# Designing a minibinder against acyloxyacyl hydrolase

The target is acyloxyacyl hydrolase from Nitrospiria, possibly a single domain of it.

Target sequence: MMVFQGPGHTKEIELISIGTRVGINSETLGIPPTEKEDFEQYDVFAVIGLPWSWEFPSGWEIRWRLNATAGALRAAGDTGFITELSPGLSFTKPSWNLTFDLGGGWAYLSDYKFGKQDIGGPFQIIGHGGLTYHLPWHVSIGWRFHHMSDATIYGTDNRGVDLHMLELSYRF

Starting binder: MSEEERERRERRREDYRRAIEIARELKDFDLELMEELGVDEEAREAVRRGAELFIAALEILARGQ

Computed backbone of the complex, before any changes:
Amino acid sequence: MMVFQGPGHTKEIELISIGTRVGINSETLGIPPTEKEDFEQYDVFAVIGLPWSWEFPSGWEIRWRLNATAGALRAAGDTGFITELSPGLSFTKPSWNLTFDLGGGWAYLSDYKFGKQDIGGPFQIIGHGGLTYHLPWHVSIGWRFHHMSDATIYGTDNRGVDLHMLELSYRF
Amino acid sequence: MSEEERERRERRREDYRRAIEIARELKDFDLELMEELGVDEEAREAVRRGAELFIAALEILARGQ
């Protein structure tokens, strides 16, 4: 049973982790239109802990985080540089060695046309959720579902990109 | 500044120094892995640039400690 402790605790801003991700297309959850190309993403990321957190007697810890990434998005022989910035919430139960997180934010792409698929423009909205398992020696592995779309900023006909990502990171 | 505050500040500085070293290692690891997988030069260059941006940002954060 969780007990609320008010607005929570103020921690210092701190580096939580740094790592790398590899993503490949997921078959979308039935949302039309279907992706027209097979996408891959390769990037590095950092997670910064924000001051606002809550700790509960059950052992759960909730914290605001900022995720930043940079790397490559490619499909159909075309490559774009991608960088992302997304605030989010993490839900950690240390006794399980497990963190669940949700986030949303923005991506910038140097290129947004990949073969037959036009994702609309260089500024994109992202939303993502992930599960991270914490191993000994400050290493973590994770899985992430990652959705990127223009949220109709560039029109209504553009298909976004959905990825499953595998993550490898070092925890500070 | 109290002794506890000094110790926390020094720990943050060390974390950023270590993060910079890890970012360099991740850059090299990612570039080698991508080359082994046959990923084209343009994509590898994008990842290199991304890692270098992270390194530059970490250097700025480290100086702010």

The site lies mostly on strands, where hydrophobic target residues such as I18, V44 and F81 sit alongside charged E40 and R74. The binder, a 65-residue minibinder, meets it with two helices and their connecting loop. All structures and binding outcomes here come from computation, not experiment.

Mutations are always in the binder. Each design is made from, and compared with, the incumbent: the best design so far.

## Design 1: D15E/E42V

Problem: Binder D15 touches target F172, while binder E42 meets target T79 near the like-charged target D111. True or false: D15E/E42V is predicted to favor binding.

Solution: False; it is predicted to disfavor binding. No reliable pose emerges, so contacts cannot explain why.

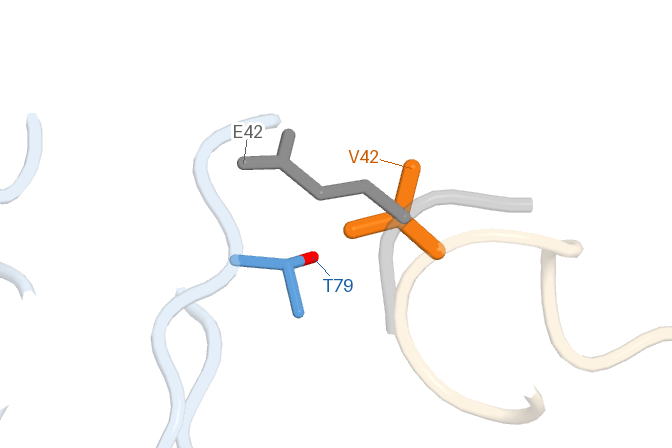
E42V beside target T79, with the old side chain gray, the new one orange and target residues blue. The close-ups each come from a single predicted structure, whose polar contacts are dashed; a bond that most other predictions lack is treated as absent in the text.

## Design 2: A19I/A43Y

Problem: Binder A19 rests against target F172, and binder A43 grazes target A72, R74 and T79. Is A19I/A43Y predicted to bind more tightly or more loosely?

Solution: Far more loosely, with no dependable pose. Either larger side chain may crowd the interface.

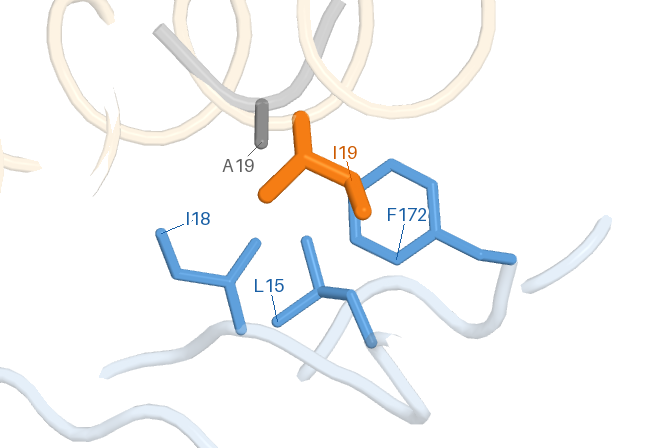
A19I, overlaid on the earlier pose, with target L15, I18 and F172.

## Design 3: A19L/D40E

Problem: Binder A19 contacts target F172, and the binder loop's D40 forms a salt bridge with target R74. Does A19L/D40E weaken the modelled interaction?

Solution: Yes, greatly, and the placement is uncertain. Position 19 may lack room, though the longer acid could also misalign the bridge.

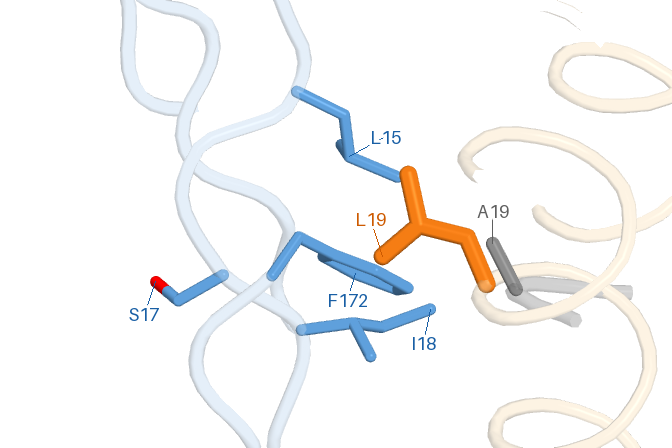
A19L, overlaid on the earlier pose, with target L15, I18 and F172.

## Design 4: E32R/L37R

Problem: Neither E32 nor L37, in the binder's first helix, touches the target consistently. Does E32R/L37R compromise predicted recognition?

Solution: No, predicted recognition improves greatly, making this the incumbent. Binder R37 forms a salt bridge with target E40, while binder R32 finds no lasting partner. The new charge pair is the likelier cause, though both mutations arrive together.

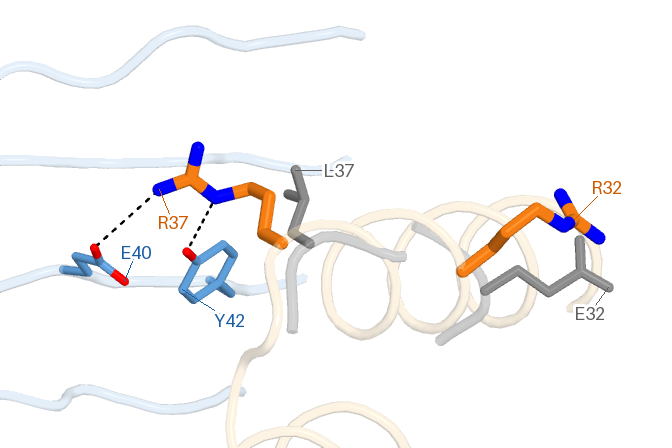
E32R/L37R with target E40 and Y42.

## Design 5: V39F

Problem: V39, in the binder's loop, lies against target R74. Determine whether V39F retains, exceeds or falls short of the incumbent's predicted binding.

Solution: It falls far short. The ring reaches target E40, Y42, R74 and T79, but binder F54 loses target T69 and A70. Bulk in the loop may shift the second helix.

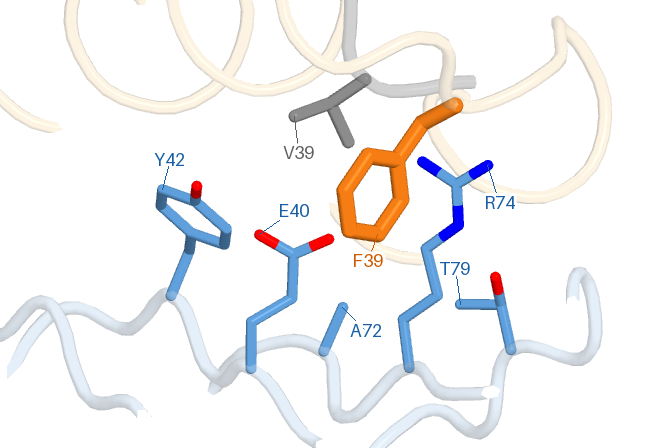
V39F among target E40, Y42, R74 and T79.

## Design 6: D15F/L58D

Problem: Binder D15 touches target F172, and binder L58 brushes target I18. True or false: D15F/L58D is predicted to favor binding.

Solution: False; predicted binding is far worse, without a trustworthy pose. Placing a charge beside hydrophobic target I18 may be costly, but neither mutation is isolated.

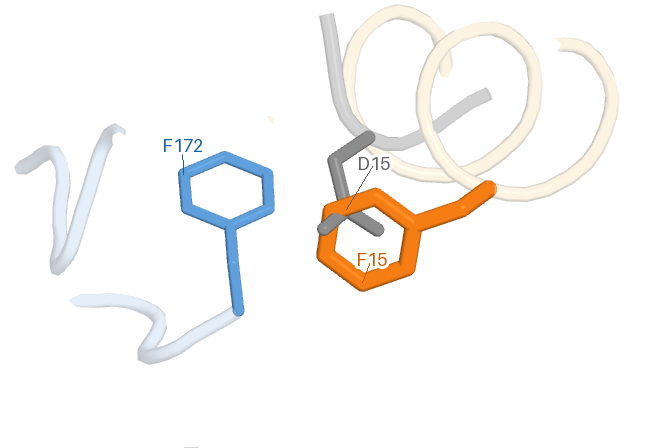
D15F beside target F172.

## Design 7: D30Y/R37K

Problem: Binder D30 hydrogen-bonds to target T20, and binder R37 pairs with target E40. Is D30Y/R37K expected to bind more tightly or more loosely?

Solution: Much more loosely, and its position is unresolved. Tyrosine may not fit the aspartate's place, and lysine, though positive, offers less reach than arginine.

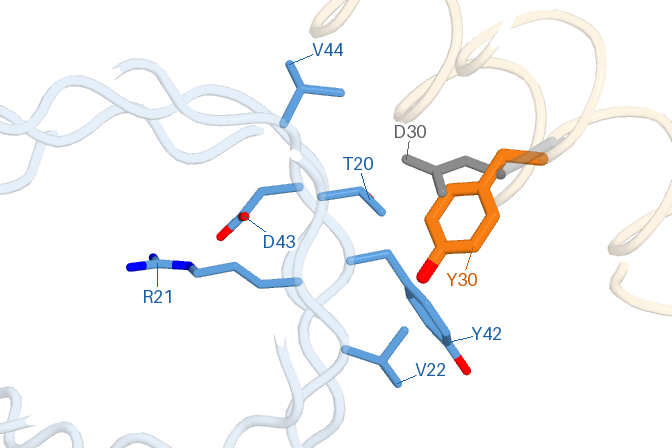
D30Y near target T20, V22 and Y42.

## Design 8: R37L

Problem: Binder R37 forms the salt bridge to target E40. Does R37L weaken the modelled interaction?

Solution: Yes, sharply. Leucine makes no lasting target contact. Because binder R32 is still present, this reversal isolates R37 as essential to the predicted gain in design 4, probably through its salt bridge.

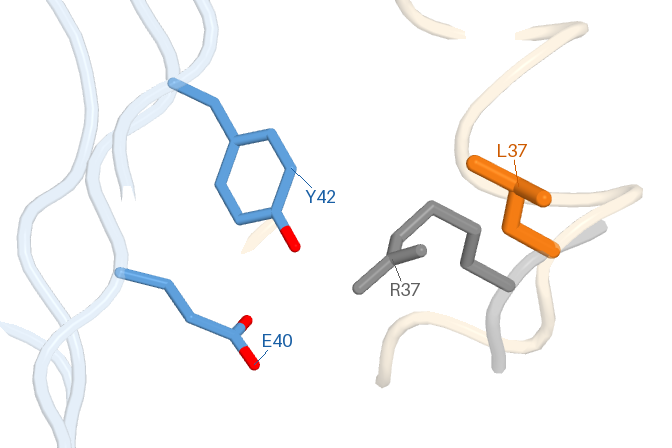
R37L with target E40 and Y42.

## Design 9: A19G/A43T

Problem: Binder A19 meets target F172, and binder A43 meets target T79. Does A19G/A43T compromise predicted recognition?

Solution: Yes, it suffers. Threonine adds a hydrogen bond to target T79, but glycine only skims target F172, and the salt bridge from binder R8 to target E12 disappears. Glycine may cost both packing and helix stability.

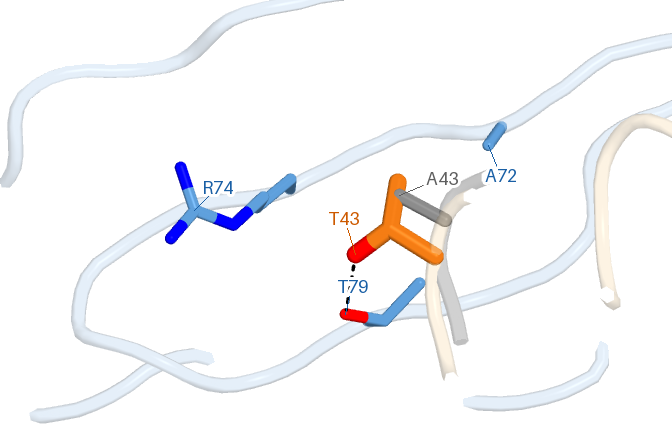
A43T with target A72, R74 and T79.

## Design 10: L33F/A43V

Problem: Binder L33 grazes target V22, and binder A43 touches target T79. Determine whether L33F/A43V retains, exceeds or falls short of the incumbent's predicted binding.

Solution: It falls far short. Phenylalanine reaches target Y42, and valine meets target A72, T79, G80 and F81. However, binder R18 loses its packing against target Y170 and F172, suggesting that the added bulk tilts the binder.

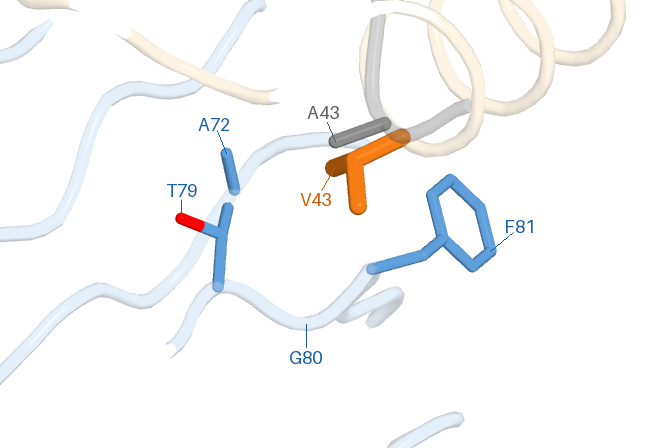
A43V with target A72, T79 and F81, the old binder overlaid on the new pose.

## Design 11: Y16I/A46V

Problem: Binder Y16 lies against target L15, and binder A46 brushes target F81. True or false: Y16I/A46V is predicted to favor binding.

Solution: False; predicted binding declines. Valine engages target A72, T79 and F81, but isoleucine loses target L15. That loss may matter, as may valine's poorer fit to a helix.

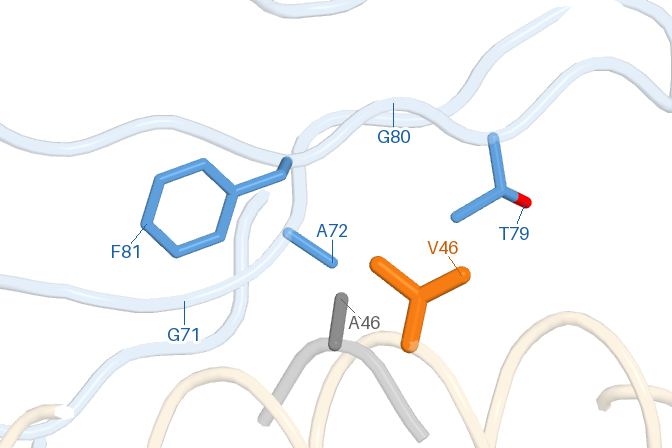
A46V with target A72, T79 and F81.

## Design 12: R37Q/A46L

Problem: Binder R37 pairs with target E40, while binder A46 lightly touches target F81. Is R37Q/A46L predicted to bind more tightly or more loosely?

Solution: Far more loosely, with no credible pose. Neutral glutamine cannot form the salt bridge, which might alone explain the drop; leucine may add crowding.

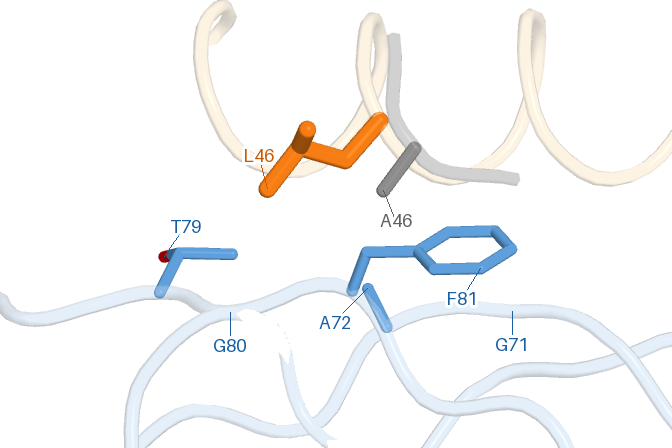
A46L with target A72, T79 and F81.

## Design 13: R18S/I22V

Problem: Binder R18 hydrogen-bonds to target Y170 and lies against it and target F172. Binder I22 contacts target I18 and Y170. Does R18S/I22V weaken the modelled interaction?

Solution: Yes, severely, leaving the pose uncertain. Both side chains shorten, probably uncovering this aromatic patch.

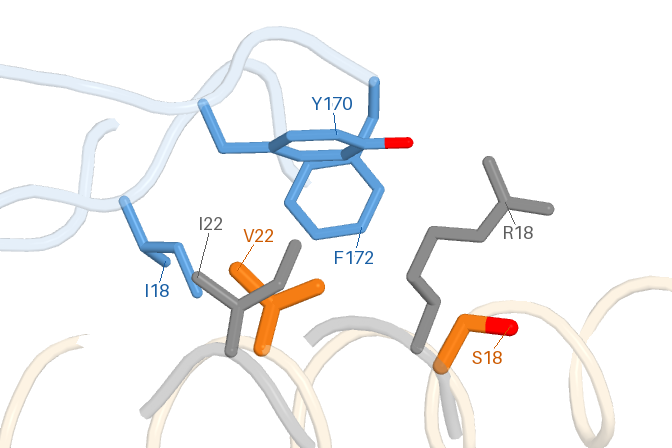
R18S/I22V with target I18, Y170 and F172.

## Design 14: L33F/E42A

Problem: Binder L33 skims target V22, and binder E42 now lacks a consistent target partner. Does L33F/E42A compromise predicted recognition?

Solution: No, it improves, and this becomes the incumbent. Phenylalanine lightly touches target V22 and Y42, and alanine settles against target T79. Removing an acid near target D111 may help, though neither mutation is isolated. Since L33F is tolerated here, A43V becomes the likelier liability in design 10.

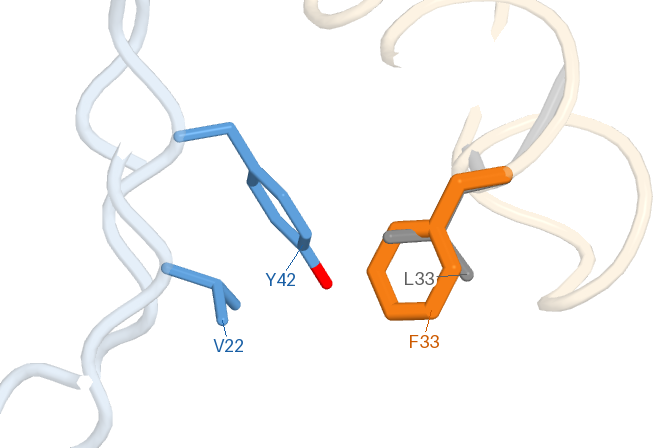
L33F with target V22 and Y42.

## Design 15: G50D/F54M

Problem: Binder G50 grazes target V44, A70 and F81. Binder F54 covers target V44, F45, A46, A68 and T69. Determine whether G50D/F54M retains, exceeds or falls short of the incumbent's predicted binding.

Solution: It falls far short. Methionine keeps the same partners, while aspartate presses against target A70, G71 and F81 and hydrogen-bonds to that glycine's backbone. Burying a charge probably costs more than the bond repays.

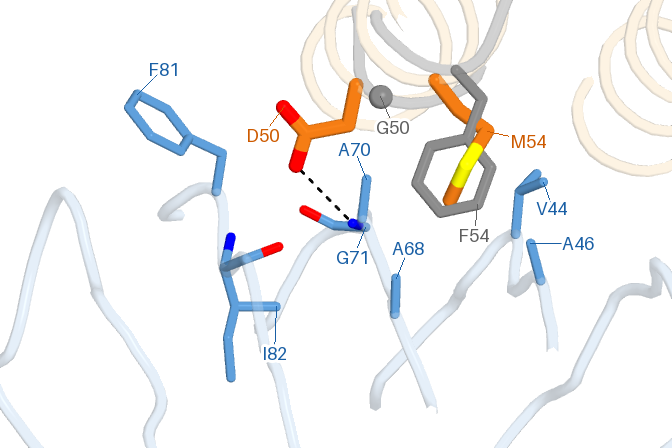
G50D/F54M with target V44, A70, G71 and F81.

## Design 16: F54I

Problem: Binder F54 sits on the target patch running over V44, F45, A46, A68 and T69. True or false: F54I is predicted to favor binding.

Solution: True, and it becomes the incumbent. Isoleucine contacts target V44, A68, T69 and A70, while the binder's first helix gains contacts with target E12, L15 and I18. A compact hydrophobic side chain may let both helices seat better.

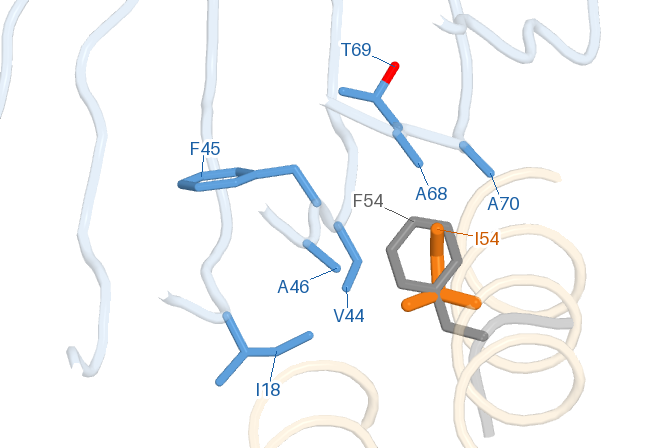
F54I with target V44, A68, T69 and A70.

## Design 17: A46I/L61D

Problem: Binder A46 rests on target A72 and F81, and binder L61 brushes target I48. Is A46I/L61D expected to bind more tightly or more loosely?

Solution: Far more loosely, with no reliable placement. Bulk at position 46 is again suspect, but so is a charge beside hydrophobic target I48.

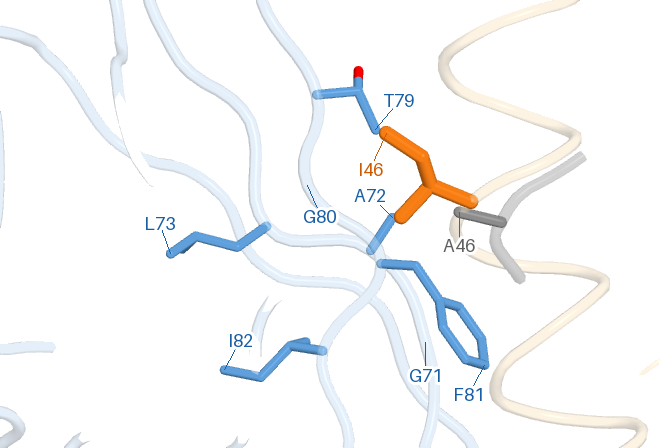
A46I, overlaid on the earlier pose, with target A72, T79 and F81.

## Design 18: A23Q/L26T

Problem: Binder A23 touches target I18, and binder L26 spans target I18, G19 and T20. Does A23Q/L26T weaken the modelled interaction?

Solution: Yes. Glutamine adds contact with target V44 and a hydrogen bond to the backbone of target F45, but threonine keeps only target T20. The lost hydrophobic cover may outweigh the new bond.

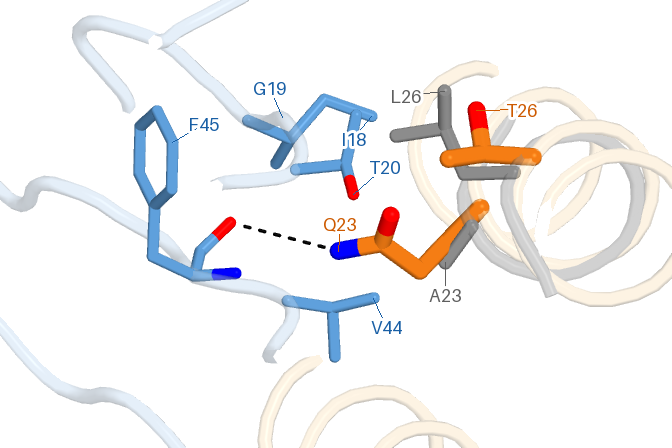
A23Q/L26T with target I18, T20, V44 and F45.

## Design 19: Y16I/G50W

Problem: Binder Y16 contacts target L15, and binder G50 skims target A70, G71 and F81. Does Y16I/G50W compromise predicted recognition?

Solution: Yes, badly, and no convincing pose emerges. Tryptophan probably cannot fit where the helix passes so near the strands, though Y16I may contribute.

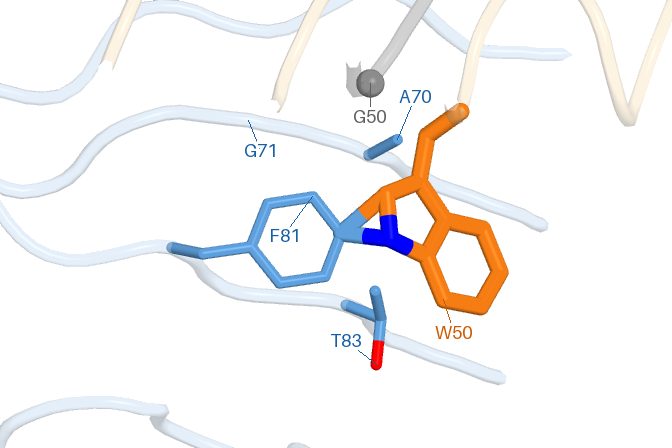
G50W with target A70, G71, F81 and T83.

## The final design

Design 16 is the overall best, carrying E32R/L33F/L37R/E42A/F54I. Its modelled interface is confident, and its predicted binding is far better than the starting binder's.

Final sequence: MSEEERERRERRREDYRRAIEIARELKDFDLRFMEERGVDEAAREAVRRGAELIIAALEILARGQ

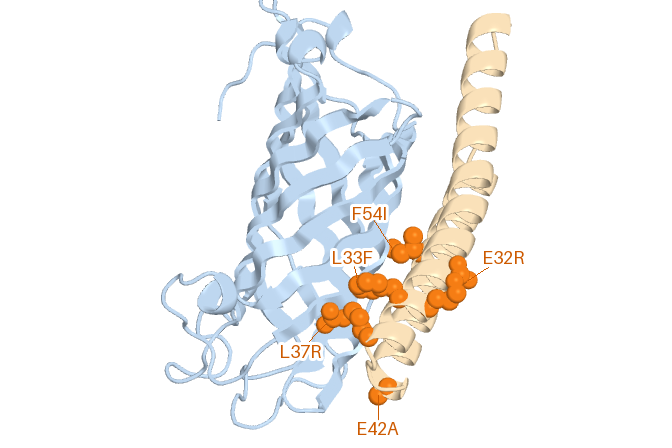
The final complex, with the target pale blue, the binder pale orange and mutated side chains as orange spheres.

## What this target wants

The predictions most clearly favor arginine at binder position 37, facing target E40, and isoleucine over phenylalanine at 54, against target V44 and A68 to A70. At 39, they prefer valine to phenylalanine.

Other preferences rest on paired mutations and are less certain. The predictions favor keeping binder R18 and I22 against target Y170, L26 over target I18, D30 bonded to target T20 and D40 paired with target R74. Binder F33 and A42 are favored as a pair. Close-fitting binder positions appear to want small residues: alanine at 19, 43 and 46, and glycine at 50.

The predictions argue against bulk at those tight positions, acids against hydrophobic target surface, and giving up the arginine at 37. Extra local contacts often accompany weaker predicted binding when contacts elsewhere are lost.